Interviewer: The target is a type II toxin-antitoxin system VapC family toxin from an unclassified Methylosinus: MTIKGYLDANIFILAFERQGPVSDCARSVFDLVNERGAVAVISELLVAELLVHPIRKGDDRLAAVYSELLGSPTGFETRPIDRQVLVEAARQRAIRGKTKLPDAIHVATARLHACRAFVTADRKLEVAMDLESIDLGPHTVEAIRALA

The starting antibody Fv is: VH: DVQLQESGPSLVKPSQTLSLTCSVTGDSFTYGLYSWIRKFPGNRLEYMGYVNKDDDVAYNPSLKSRISITRDTSKNQYYLDLNSVTTEDTATYYCANPPMEYWGQGTLVTVSA VL: DIVLTQSPATLSVTPGNSVSLSCRASQSLSIWVHWYQQKSHESPRLLIKFILLPDSGIPSRFSGSGSGTDFTLSINSVETEDFGMYFCQQRVNGQYTFGGGTKLEIK

Here is the predicted structure of the unmutated complex.
């Protein structure tokens, strides 16, 4: 059974723009999506978050890869920021007053699209009670599979 | 640390079943696609198929009627059975886990009368 | 079925020059494109995964690019140890196929 896991911008940046053990863990999440062990849910907000660096650096190759990922290829499910998402994001911020708007949009998108897991490298990010927050690390893939 | 090693016969007669074993050390079948790939004498690579940790399989459609890939976690091994071989099945056979990028060294199997 | 067409079939190059190897797909491959190198008497070695990510230990002269149906492996300033076969590979919809390969040989 294939579950939906939510990915925020840090997972992409670590996978495609960084090196080291945490980045290797991020890449293993992409391997899991490639083998159809999970569906990756993401927000259109990532367009604004991911394209800044490659545009600034003139890195057309990375920009093209991010654009392909954001177009909902096999294994990815890109969701728009519609009114329903924005209303839920407002609720998240009302409940947790220190949650920044981008984070609230990510959490709202994950909740509204049946994600079981929220994969993050940001330990301080609070998610909704009905989402499993999974820290990026050597056991991340195993933890995602255990939710199936 | 992770090693994959192919074993089995180097010579098989036409119409028989080619049976190969991949022995895995340093990995316990928790993640990845435990695959068989072969290289023909003309340097063409063919992905044959895989088995995963849940015993799901996927096979190359050209081999679907002849191929079986299975595993035995108690022995930390997985297997290739290719039925009804012909001389066109002569190739170097590799076991591999492409997501983790572990490859065996390959074993040449010759199909000849 | 997805077909990967690699061109050229053989590429002769003088060390120090740069080359580009082409892989064209019969349908969109998203990011699920990898490049492998295979030298004589060796197992295939992953060079590039997910179009542009070099694997650990791969020299910086190797780079990947492309999107959709057109993908390129570039080797900047070819060295003599780069001689061998190069394959693109795709993994879309559970189908795992290799391209026909490009042989890189010294001119």
């Amino acid at each position: 059974m294939t579950i939906k896991g939510y990915l925020d911008a840090n997972i992409f940046i670590l996978a495609f723009e960084r090196q080291g053990p945490v980045s290797d863990c991020a890449r293993s999440v992409f391997d899991l999506v490639n083998e159809r062990g999970a569906v990756a849910v993401i927000s259109e907000l990532l367009v604004a978050e991911l394209l800044v660096h490659p545009i600034r650096k003139g890195d057309d190759r990375l920009a093209a890869v991010y654009s392909e990922l954001l177009g909902s290829p096999t294994g990815f499910e890109t969701r728009p920021i519609d009114r329903q998402v924005l209303v839920e994001a407002a609720r998240q911020r009302a409940i947790r007053g220190k949650t920044k708007l981008p984070d609230a949009i990510h959490v709202a998108t994950a909740r509204l699209h049946a994600c079981r897991a929220f994969v993050t490298a940001d330990r301080k990010l609070e998610v909704a009670m009905d989402l499993e927050s999974i820290d990026l690390g050597p056991h991340t893939v195993e933890a995602i599979r255990a939710l199936a | 640390d992770v090693q994959l090693q192919e074993s089995g016969p180097s010579l098989v007669k036409p119409s028989q079943t080619l049976s190969l074993t991949c022995s895995v050390t340093g990995d316990s079948f928790t993640y990845g696609l435990y695959s068989w790939i072969r290289k023909f004498p003309g340097n063409r690579l063919e992905y044959m198929g895989y088995v995963n940790k849940d015993d799901d399989v996927a096979y190359n459609p050209s081999l679907k009627s002849r191929i079986s890939i299975t595993r035995d976690t108690s022995k930390n091994q997985y297997y290739l059975d290719l039925n009804s071989v012909t001389t066109e099945d002569t190739a170097t056979y590799y076991c591999a886990n492409p997501p983790m990028e572990y490859w065996g060294q390959g074993t040449l199997v010759t199909v000849s009368a | 079925d997805i077909v990967l067409t690699q061109s050229p079939a053989t590429l002769s190059v003088t060390p120090g020059n740069s080359v580009s190897l082409s892989c064209r797909a019969s349908q969109s491959l998203s990011i699920w494109v990898h490049w492998y190198q295979q030298k004589s008497h060796e197992s295939p070695r992953l060079l590039i995964k997910f179009i542009l990510l070099p694997d650990s230990g791969i020299p910086s002269r190797f780079s990947g690019s492309g999107s959709g149906t057109d993908f390129t492996l570039s080797i900047n300033s070819v060295e003599t140890e780069d001689f061998g076969m190069y394959f693109c590979q795709q993994r879309v919809n559970g189908q795992y196929t290799f391209g026909g390969g490009t042989k890189l040989e010294i001119k």

Designer: Every structure here, and every verdict on whether binding rises, falls or holds, is computed rather than measured.

Interviewer: Numbering sequentially along the heavy chain (HC) and light chain (LC), take phenylalanine in place of LC Ser30, isoleucine in place of LC Val92 and tyrosine in place of LC Gly94. Is binding tightened or loosened?

Designer: Loosened, by the look of the prediction. LC Ser30 rests against target Pro73, while the other two graze target Arg36. The variant has no reliable pose, so crowding by the larger side chains is only a guess. The starting design remains the parent.

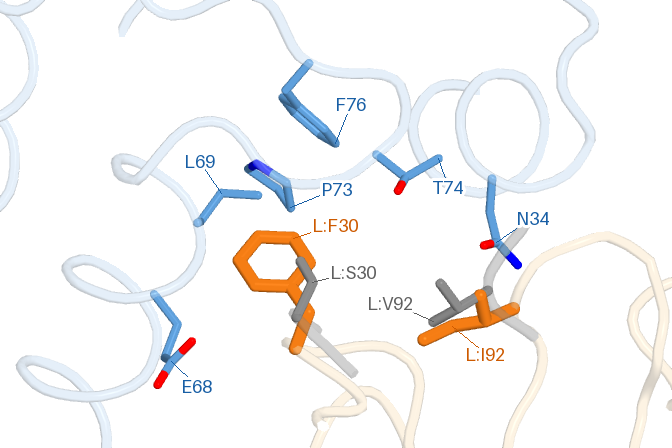
Phenylalanine at LC 30 and isoleucine at LC 92 near target Pro73 and Thr74, with old side chains gray, new ones orange and target residues blue. Throughout, dashed lines are the polar contacts of just the one model drawn; some don't hold up in repeat predictions, and the text doesn't count them.

Interviewer: What's the effect of tyrosine in place of LC Ile31, serine in place of LC Arg91 and glutamine in place of LC Gly94?

Designer: Strongly negative, as predicted, so the parent stays. LC Ile31 lies against target Phe30 and Leu69, and LC Arg91 against target Asn34. The new contacts are uncertain, but tyrosine may be too bulky for that hydrophobic patch, and serine too short to reach.

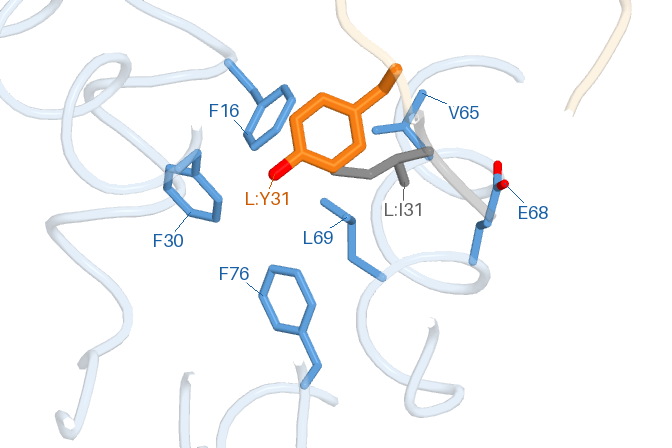
Tyrosine in place of LC Ile31, near target Phe30 and Leu69.

Interviewer: Would tyrosine in place of HC Leu33 and methionine in place of LC Phe50 help or hurt?

Designer: Hurt, the modelling says, and neither is kept. HC Leu33 touches target Glu35, and LC Phe50 meets target Phe16 and Phe30. The variant can't be placed with confidence, though flexible methionine may be a poor substitute for a ring among rings.

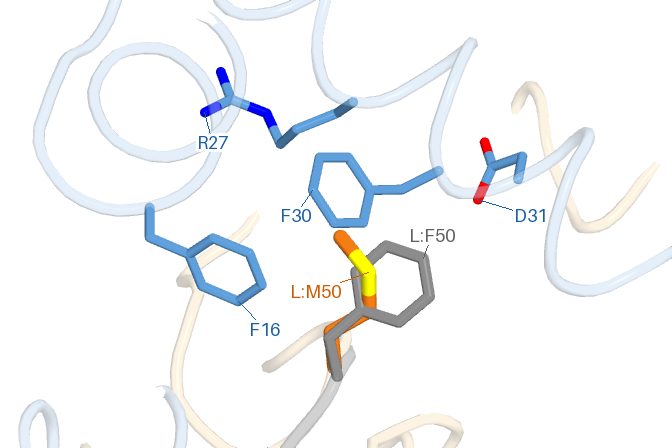
Methionine in place of LC Phe50, near target Phe16 and Phe30.

Interviewer: Which direction does binding move with tyrosine in place of HC Pro99 and glutamate in place of LC Phe50?

Designer: Sharply downward in the prediction, so both are dropped. HC Pro99 only brushes target Asp31 and Glu35. No dependable pose emerges, but glutamate would bring a charge to the target's phenylalanines, where shedding its water is probably costly.

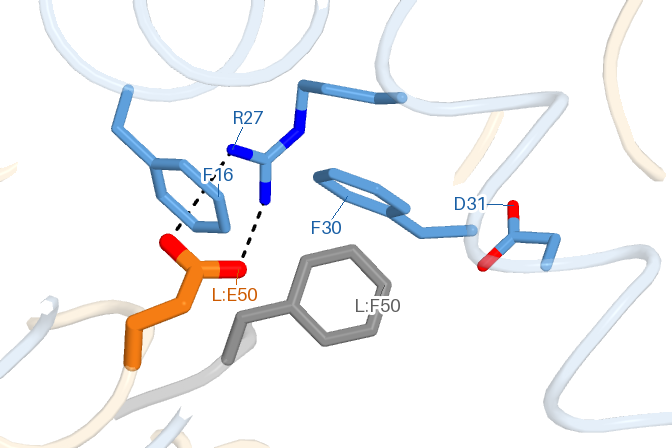
Glutamate in place of LC Phe50, near target Phe16, Phe30 and Asp31.

Interviewer: Do valine in place of HC Tyr31 and aspartate in place of LC Ser30 strengthen or weaken the complex?

Designer: They're predicted to weaken it, and the parent stands. HC Tyr31 hydrogen-bonds to the backbone of target Leu32 and leans on target Glu35 and Val141. Valine lacks that reach and hydroxyl, and aspartate might repel target Glu68, although the variant's geometry is unresolved.

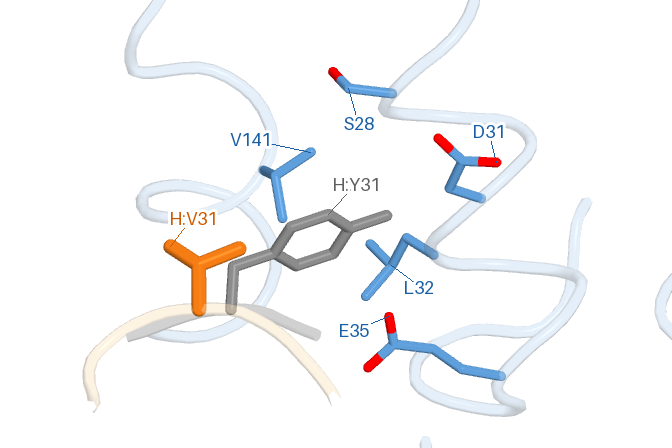
Valine in place of HC Tyr31, laid onto the parent's pose near target Leu32, Glu35 and Val141.

Interviewer: Do isoleucine in place of LC Phe50 and tryptophan in place of LC Arg91 sacrifice binding strength?

Designer: Yes, a great deal of predicted strength, so neither stays. The parent's contacts with target Phe16, Phe30 and Asn34 are at stake, and no trustworthy pose shows what replaces them. Hydrophobicity alone may not suffice at LC 50, but the bulky tryptophan could equally be responsible.

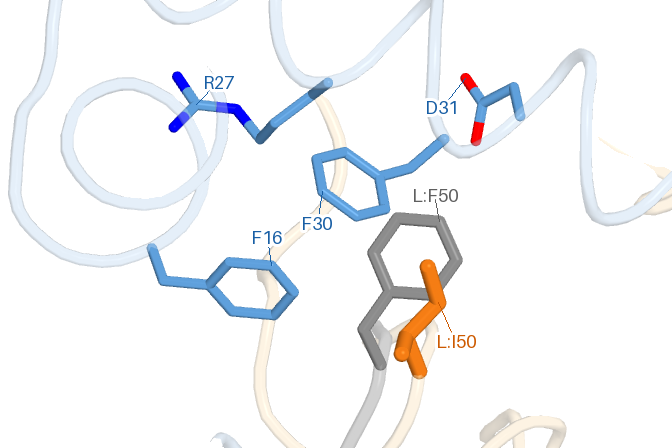
Isoleucine in place of LC Phe50, near target Phe16 and Phe30.

Interviewer: With tyrosine in place of LC Ser30, arginine in place of LC Ile51 and glutamate in place of LC Leu52, is binding tightened or loosened?

Designer: Greatly loosened, as modelled, and the parent is unchanged. LC Ile51 and Leu52 cover target Val65, with the leucine also reaching target Arg61 and Leu62. The variant's placement is unclear, but charges probably suit this largely greasy stretch of helix poorly.

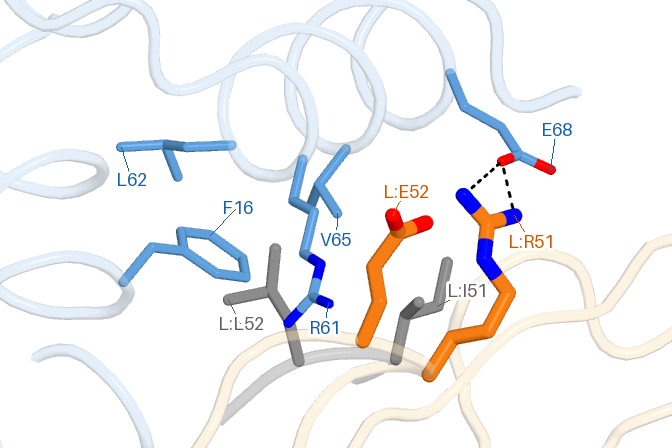
Arginine at LC 51 and glutamate at LC 52, near target Arg61, Leu62 and Val65.

Interviewer: What's the effect of leucine in place of LC Ser30 and phenylalanine in place of LC Ile51?

Designer: Negative, by prediction, so both are set aside. The old residues touch target Pro73 and Val65 respectively. Larger hydrophobic groups still have to fit, and without a credible pose I can't tell which is the trouble.

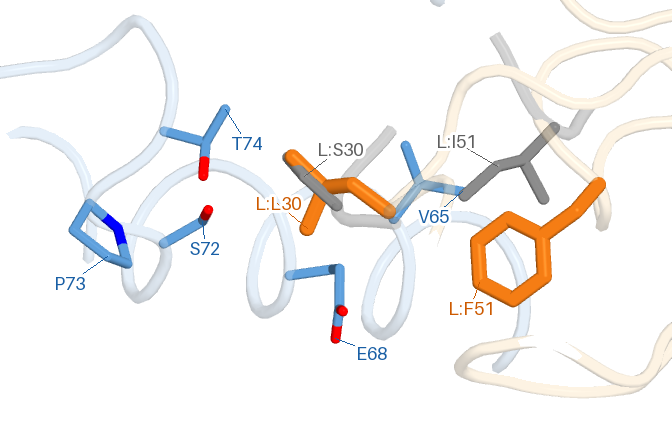
Leucine at LC 30 and phenylalanine at LC 51, near target Val65 and Pro73.

Interviewer: Would arginine in place of HC Pro98, isoleucine in place of LC Leu52 and leucine in place of LC Pro54 help or hurt?

Designer: They're predicted to help a lot, and this becomes the parent. HC Pro98 makes no lasting contact, whereas arginine forms salt bridges with target Asp31 and Glu35, acids a helical turn apart. LC Ile52 keeps the leucine's partners, and LC Leu54 just reaches target Gln19 and Arg27. LC Ser28 loses its hydrogen bond to target Glu68. The charge pairing is a plausible reason for the gain, but no swap is isolated.

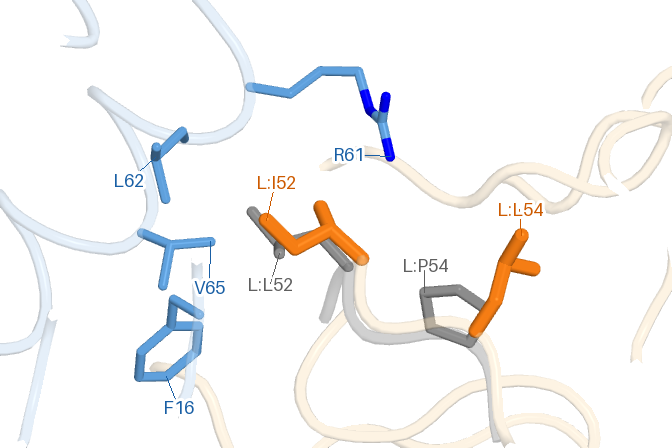
Isoleucine at LC 52 and leucine at LC 54, with target Phe16, Arg61, Leu62 and Val65.

Interviewer: Which way does binding move with glutamine in place of HC Lys53, valine in place of LC Ile31 and glutamine in place of LC Ile52?

Designer: Steeply downward, as computed, so none carries forward. HC Lys53 has no stable partner in this parent, but the isoleucines cover target Leu62, Val65 and Leu69 between them. With no firm pose, I can only infer that shortening one and making the other polar erodes that packing.

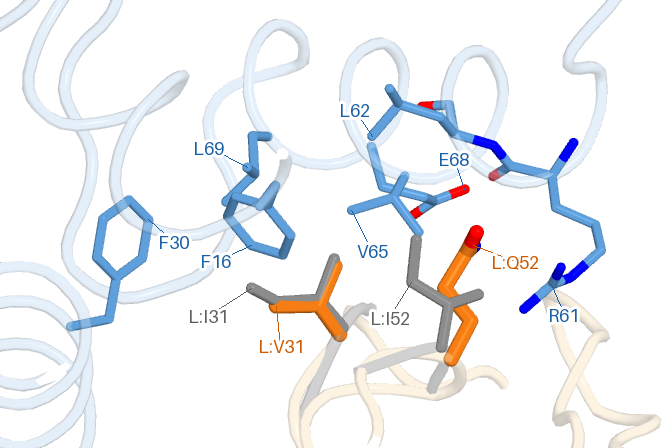
Valine at LC 31 and glutamine at LC 52, laid onto the parent's pose near target Leu62, Val65 and Leu69.

Interviewer: Do arginine in place of HC Gly32, aspartate in place of HC Leu33 and methionine in place of LC Asp55 strengthen or weaken the complex?

Designer: They strengthen the modelled complex, and all join the parent. HC 33 trades packing against target Glu35 for a salt bridge with target Arg145, which may outweigh having an acid near that glutamate. HC Arg98 also settles against target Glu35. The other swapped positions have no consistent target contact before or after.

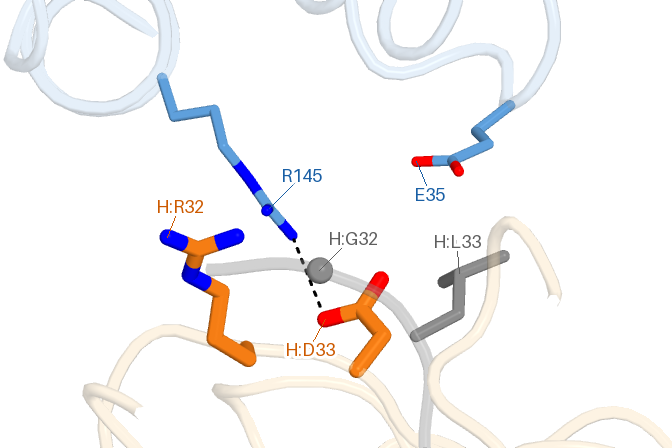
Arginine at HC 32 and aspartate at HC 33, with target Glu35 and Arg145.

Interviewer: Do glutamine in place of HC Asp33, tyrosine in place of HC Arg98 and threonine in place of LC Trp32 sacrifice strength?

Designer: Yes, the expected loss is large, so the parent holds. HC Asp33 pairs with target Arg145, HC Arg98 now hydrogen-bonds to the backbone of target Glu35, and LC Trp32 spans target Val33, Asn34 and Phe76. The new arrangement is uncertain, but removing both charges and the broad ring could undermine all of these.

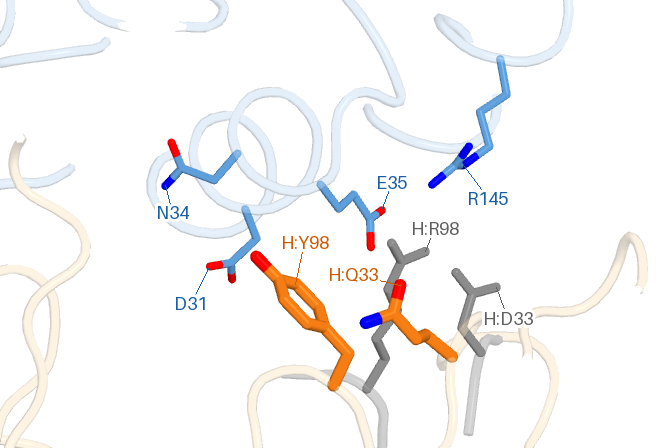
Glutamine at HC 33 and tyrosine at HC 98, near target Asp31, Glu35 and Arg145.

Interviewer: With serine in place of HC Asp33, tyrosine in place of LC Ile31 and proline in place of LC Tyr96, is binding tightened or loosened?

Designer: Much loosened, going by the prediction, and nothing is kept. Serine can't form the salt bridge, and tyrosine may crowd target Glu68 and Leu69, the isoleucine's current neighbours. LC Tyr96 hardly meets target Glu35, though proline could distort its loop. No convincing pose supports a choice among these.

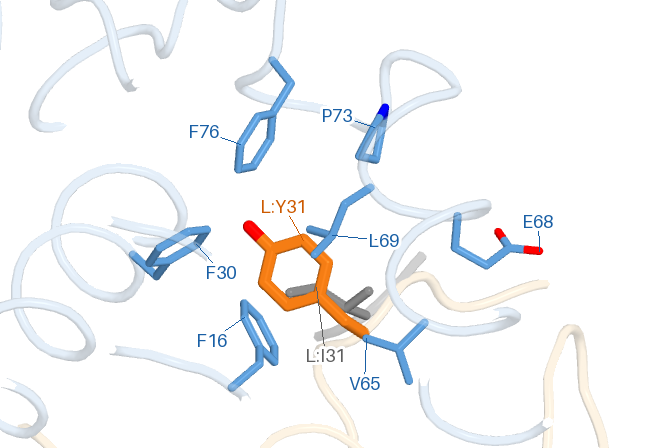
Tyrosine in place of LC Ile31, near target Glu68 and Leu69.

Interviewer: Would serine in place of LC Ile52, isoleucine in place of LC Leu53 and aspartate in place of LC Asn93 help or hurt?

Designer: Hurt, in the model, so the parent stays. Serine gives up the isoleucine's contacts with target Phe16, Arg61, Leu62 and Val65, and LC Gly64 loses its backbone hydrogen bond to that arginine. Meanwhile LC Ile53 picks up target Phe16, LC Asp93 turns a hydrogen bond with target Arg36 into a salt bridge, and the HC gains contacts around target Glu142 and Arg145. Those gains apparently can't repay the lost packing.

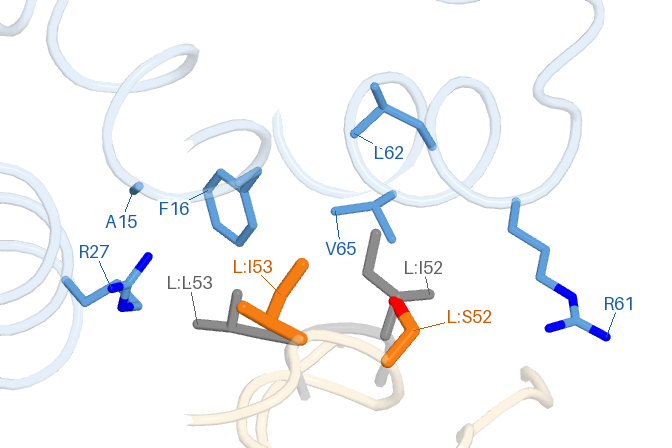
Serine at LC 52 and isoleucine at LC 53, near target Phe16, Arg27, Leu62 and Val65.

Interviewer: Where does binding move with glutamate in place of HC Asp33, methionine in place of LC Trp32 and arginine in place of LC Lys49?

Designer: Far downward, by prediction, and these are dropped. The salt bridges to target Arg145 and Asp31 survive, but LC Arg49 sits near the like charge of target Arg27. Methionine touches target Asp31 and Asn34 while abandoning target Val33 and Phe76, and LC Phe50 loses target Phe30. Poorer aromatic packing and repulsion may both contribute.

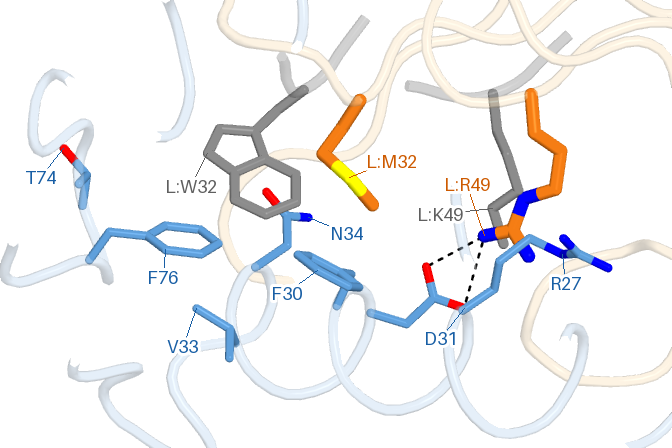
Methionine at LC 32 and arginine at LC 49, near target Arg27, Asp31, Asn34 and Phe76.

Interviewer: Do tyrosine in place of HC Lys53 and glutamine in place of LC Gly94 strengthen or weaken the complex?

Designer: They're predicted to strengthen it, giving a new parent. Tyrosine lies against target Arg145 as the lysine does, perhaps more comfortably without a positive charge. LC Gln94 skims target Glu35 and Arg36, where glycine has no steady contact, and LC Ser30 gains packing against target Glu68. The same glutamine appears in an earlier losing variant, so its companions there look the likelier cause.

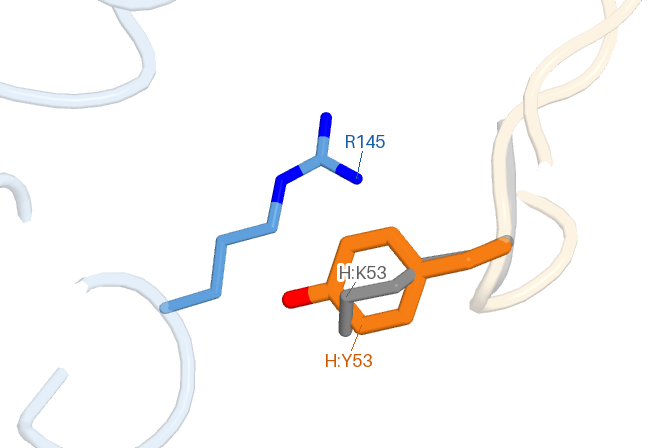
Tyrosine in place of HC Lys53, beside target Arg145.

Interviewer: Do serine in place of HC Tyr31, asparagine in place of HC Glu101 and methionine in place of LC Ser30 sacrifice strength?

Designer: No, predicted strength improves, and all are kept. Asparagine removes a negative charge near target Asp31. Methionine forgoes a hydrogen bond to target Glu68 but stretches across target Glu68, Pro73 and Thr74. HC Ser31 loses the tyrosine's packing and its hydrogen bond to target Glu35, and bonds through its backbone to target Arg145. LC Arg91 gains a hydrogen bond to target Asn34 and a salt bridge to target Glu35. Better charge matching and wider packing at LC 30 may share the credit.

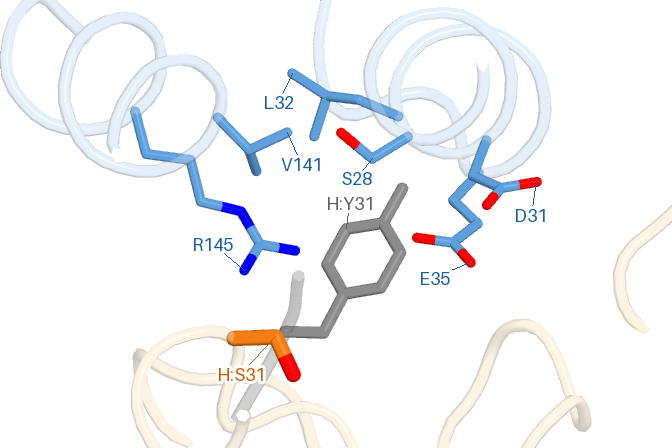
Serine in place of HC Tyr31, near target Glu35, Val141 and Arg145.

Interviewer: Which design is best overall?

Designer: That variant, which has a confidently modelled interface and is predicted to bind far better than the start: VH: DVQLQESGPSLVKPSQTLSLTCSVTGDSFTSRDYSWIRKFPGNRLEYMGYVNYDDDVAYNPSLKSRISITRDTSKNQYYLDLNSVTTEDTATYYCANRPMNYWGQGTLVTVSA VL: DIVLTQSPATLSVTPGNSVSLSCRASQSLMIWVHWYQQKSHESPRLLIKFIILLMSGIPSRFSGSGSGTDFTLSINSVETEDFGMYFCQQRVNQQYTFGGGTKLEIK

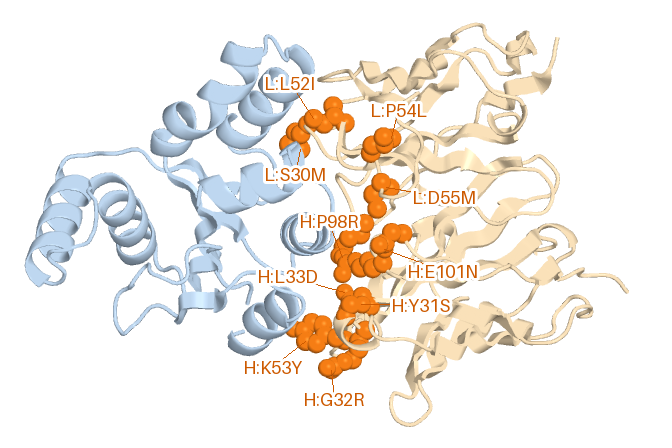
The whole final complex, with the target pale blue, the binder pale orange and side chains that differ from the start as orange spheres.

Interviewer: What does this target want from a binder?

Designer: The swaps always come in groups, so each preference is an inference. The predictions favor hydrophobic cover from the LC: aromatic Phe50 against target Phe16 and Phe30, broad Trp32 against target Asn34 and Phe76, and branched aliphatic side chains at LC 31, 51 and 52 along the target helix bearing Leu62, Val65 and Leu69. At LC 30, methionine is the only replacement found in an improved variant.

Around that patch, they favor positive side chains at LC 49, LC 91 and HC 98 facing target Asp31 and Glu35, with lysine at LC 49 and a neutral residue at HC 101. Target Arg145 is well served by aspartate at HC 33 and tyrosine at HC 53.

They disfavor replacing the LC 32 and LC 50 rings, resizing LC Ile31, removing the arginine at LC 91 or HC 98, and putting polar or charged groups at LC 51 or 52. Extra salt bridges look most useful when the hydrophobic packing stays intact.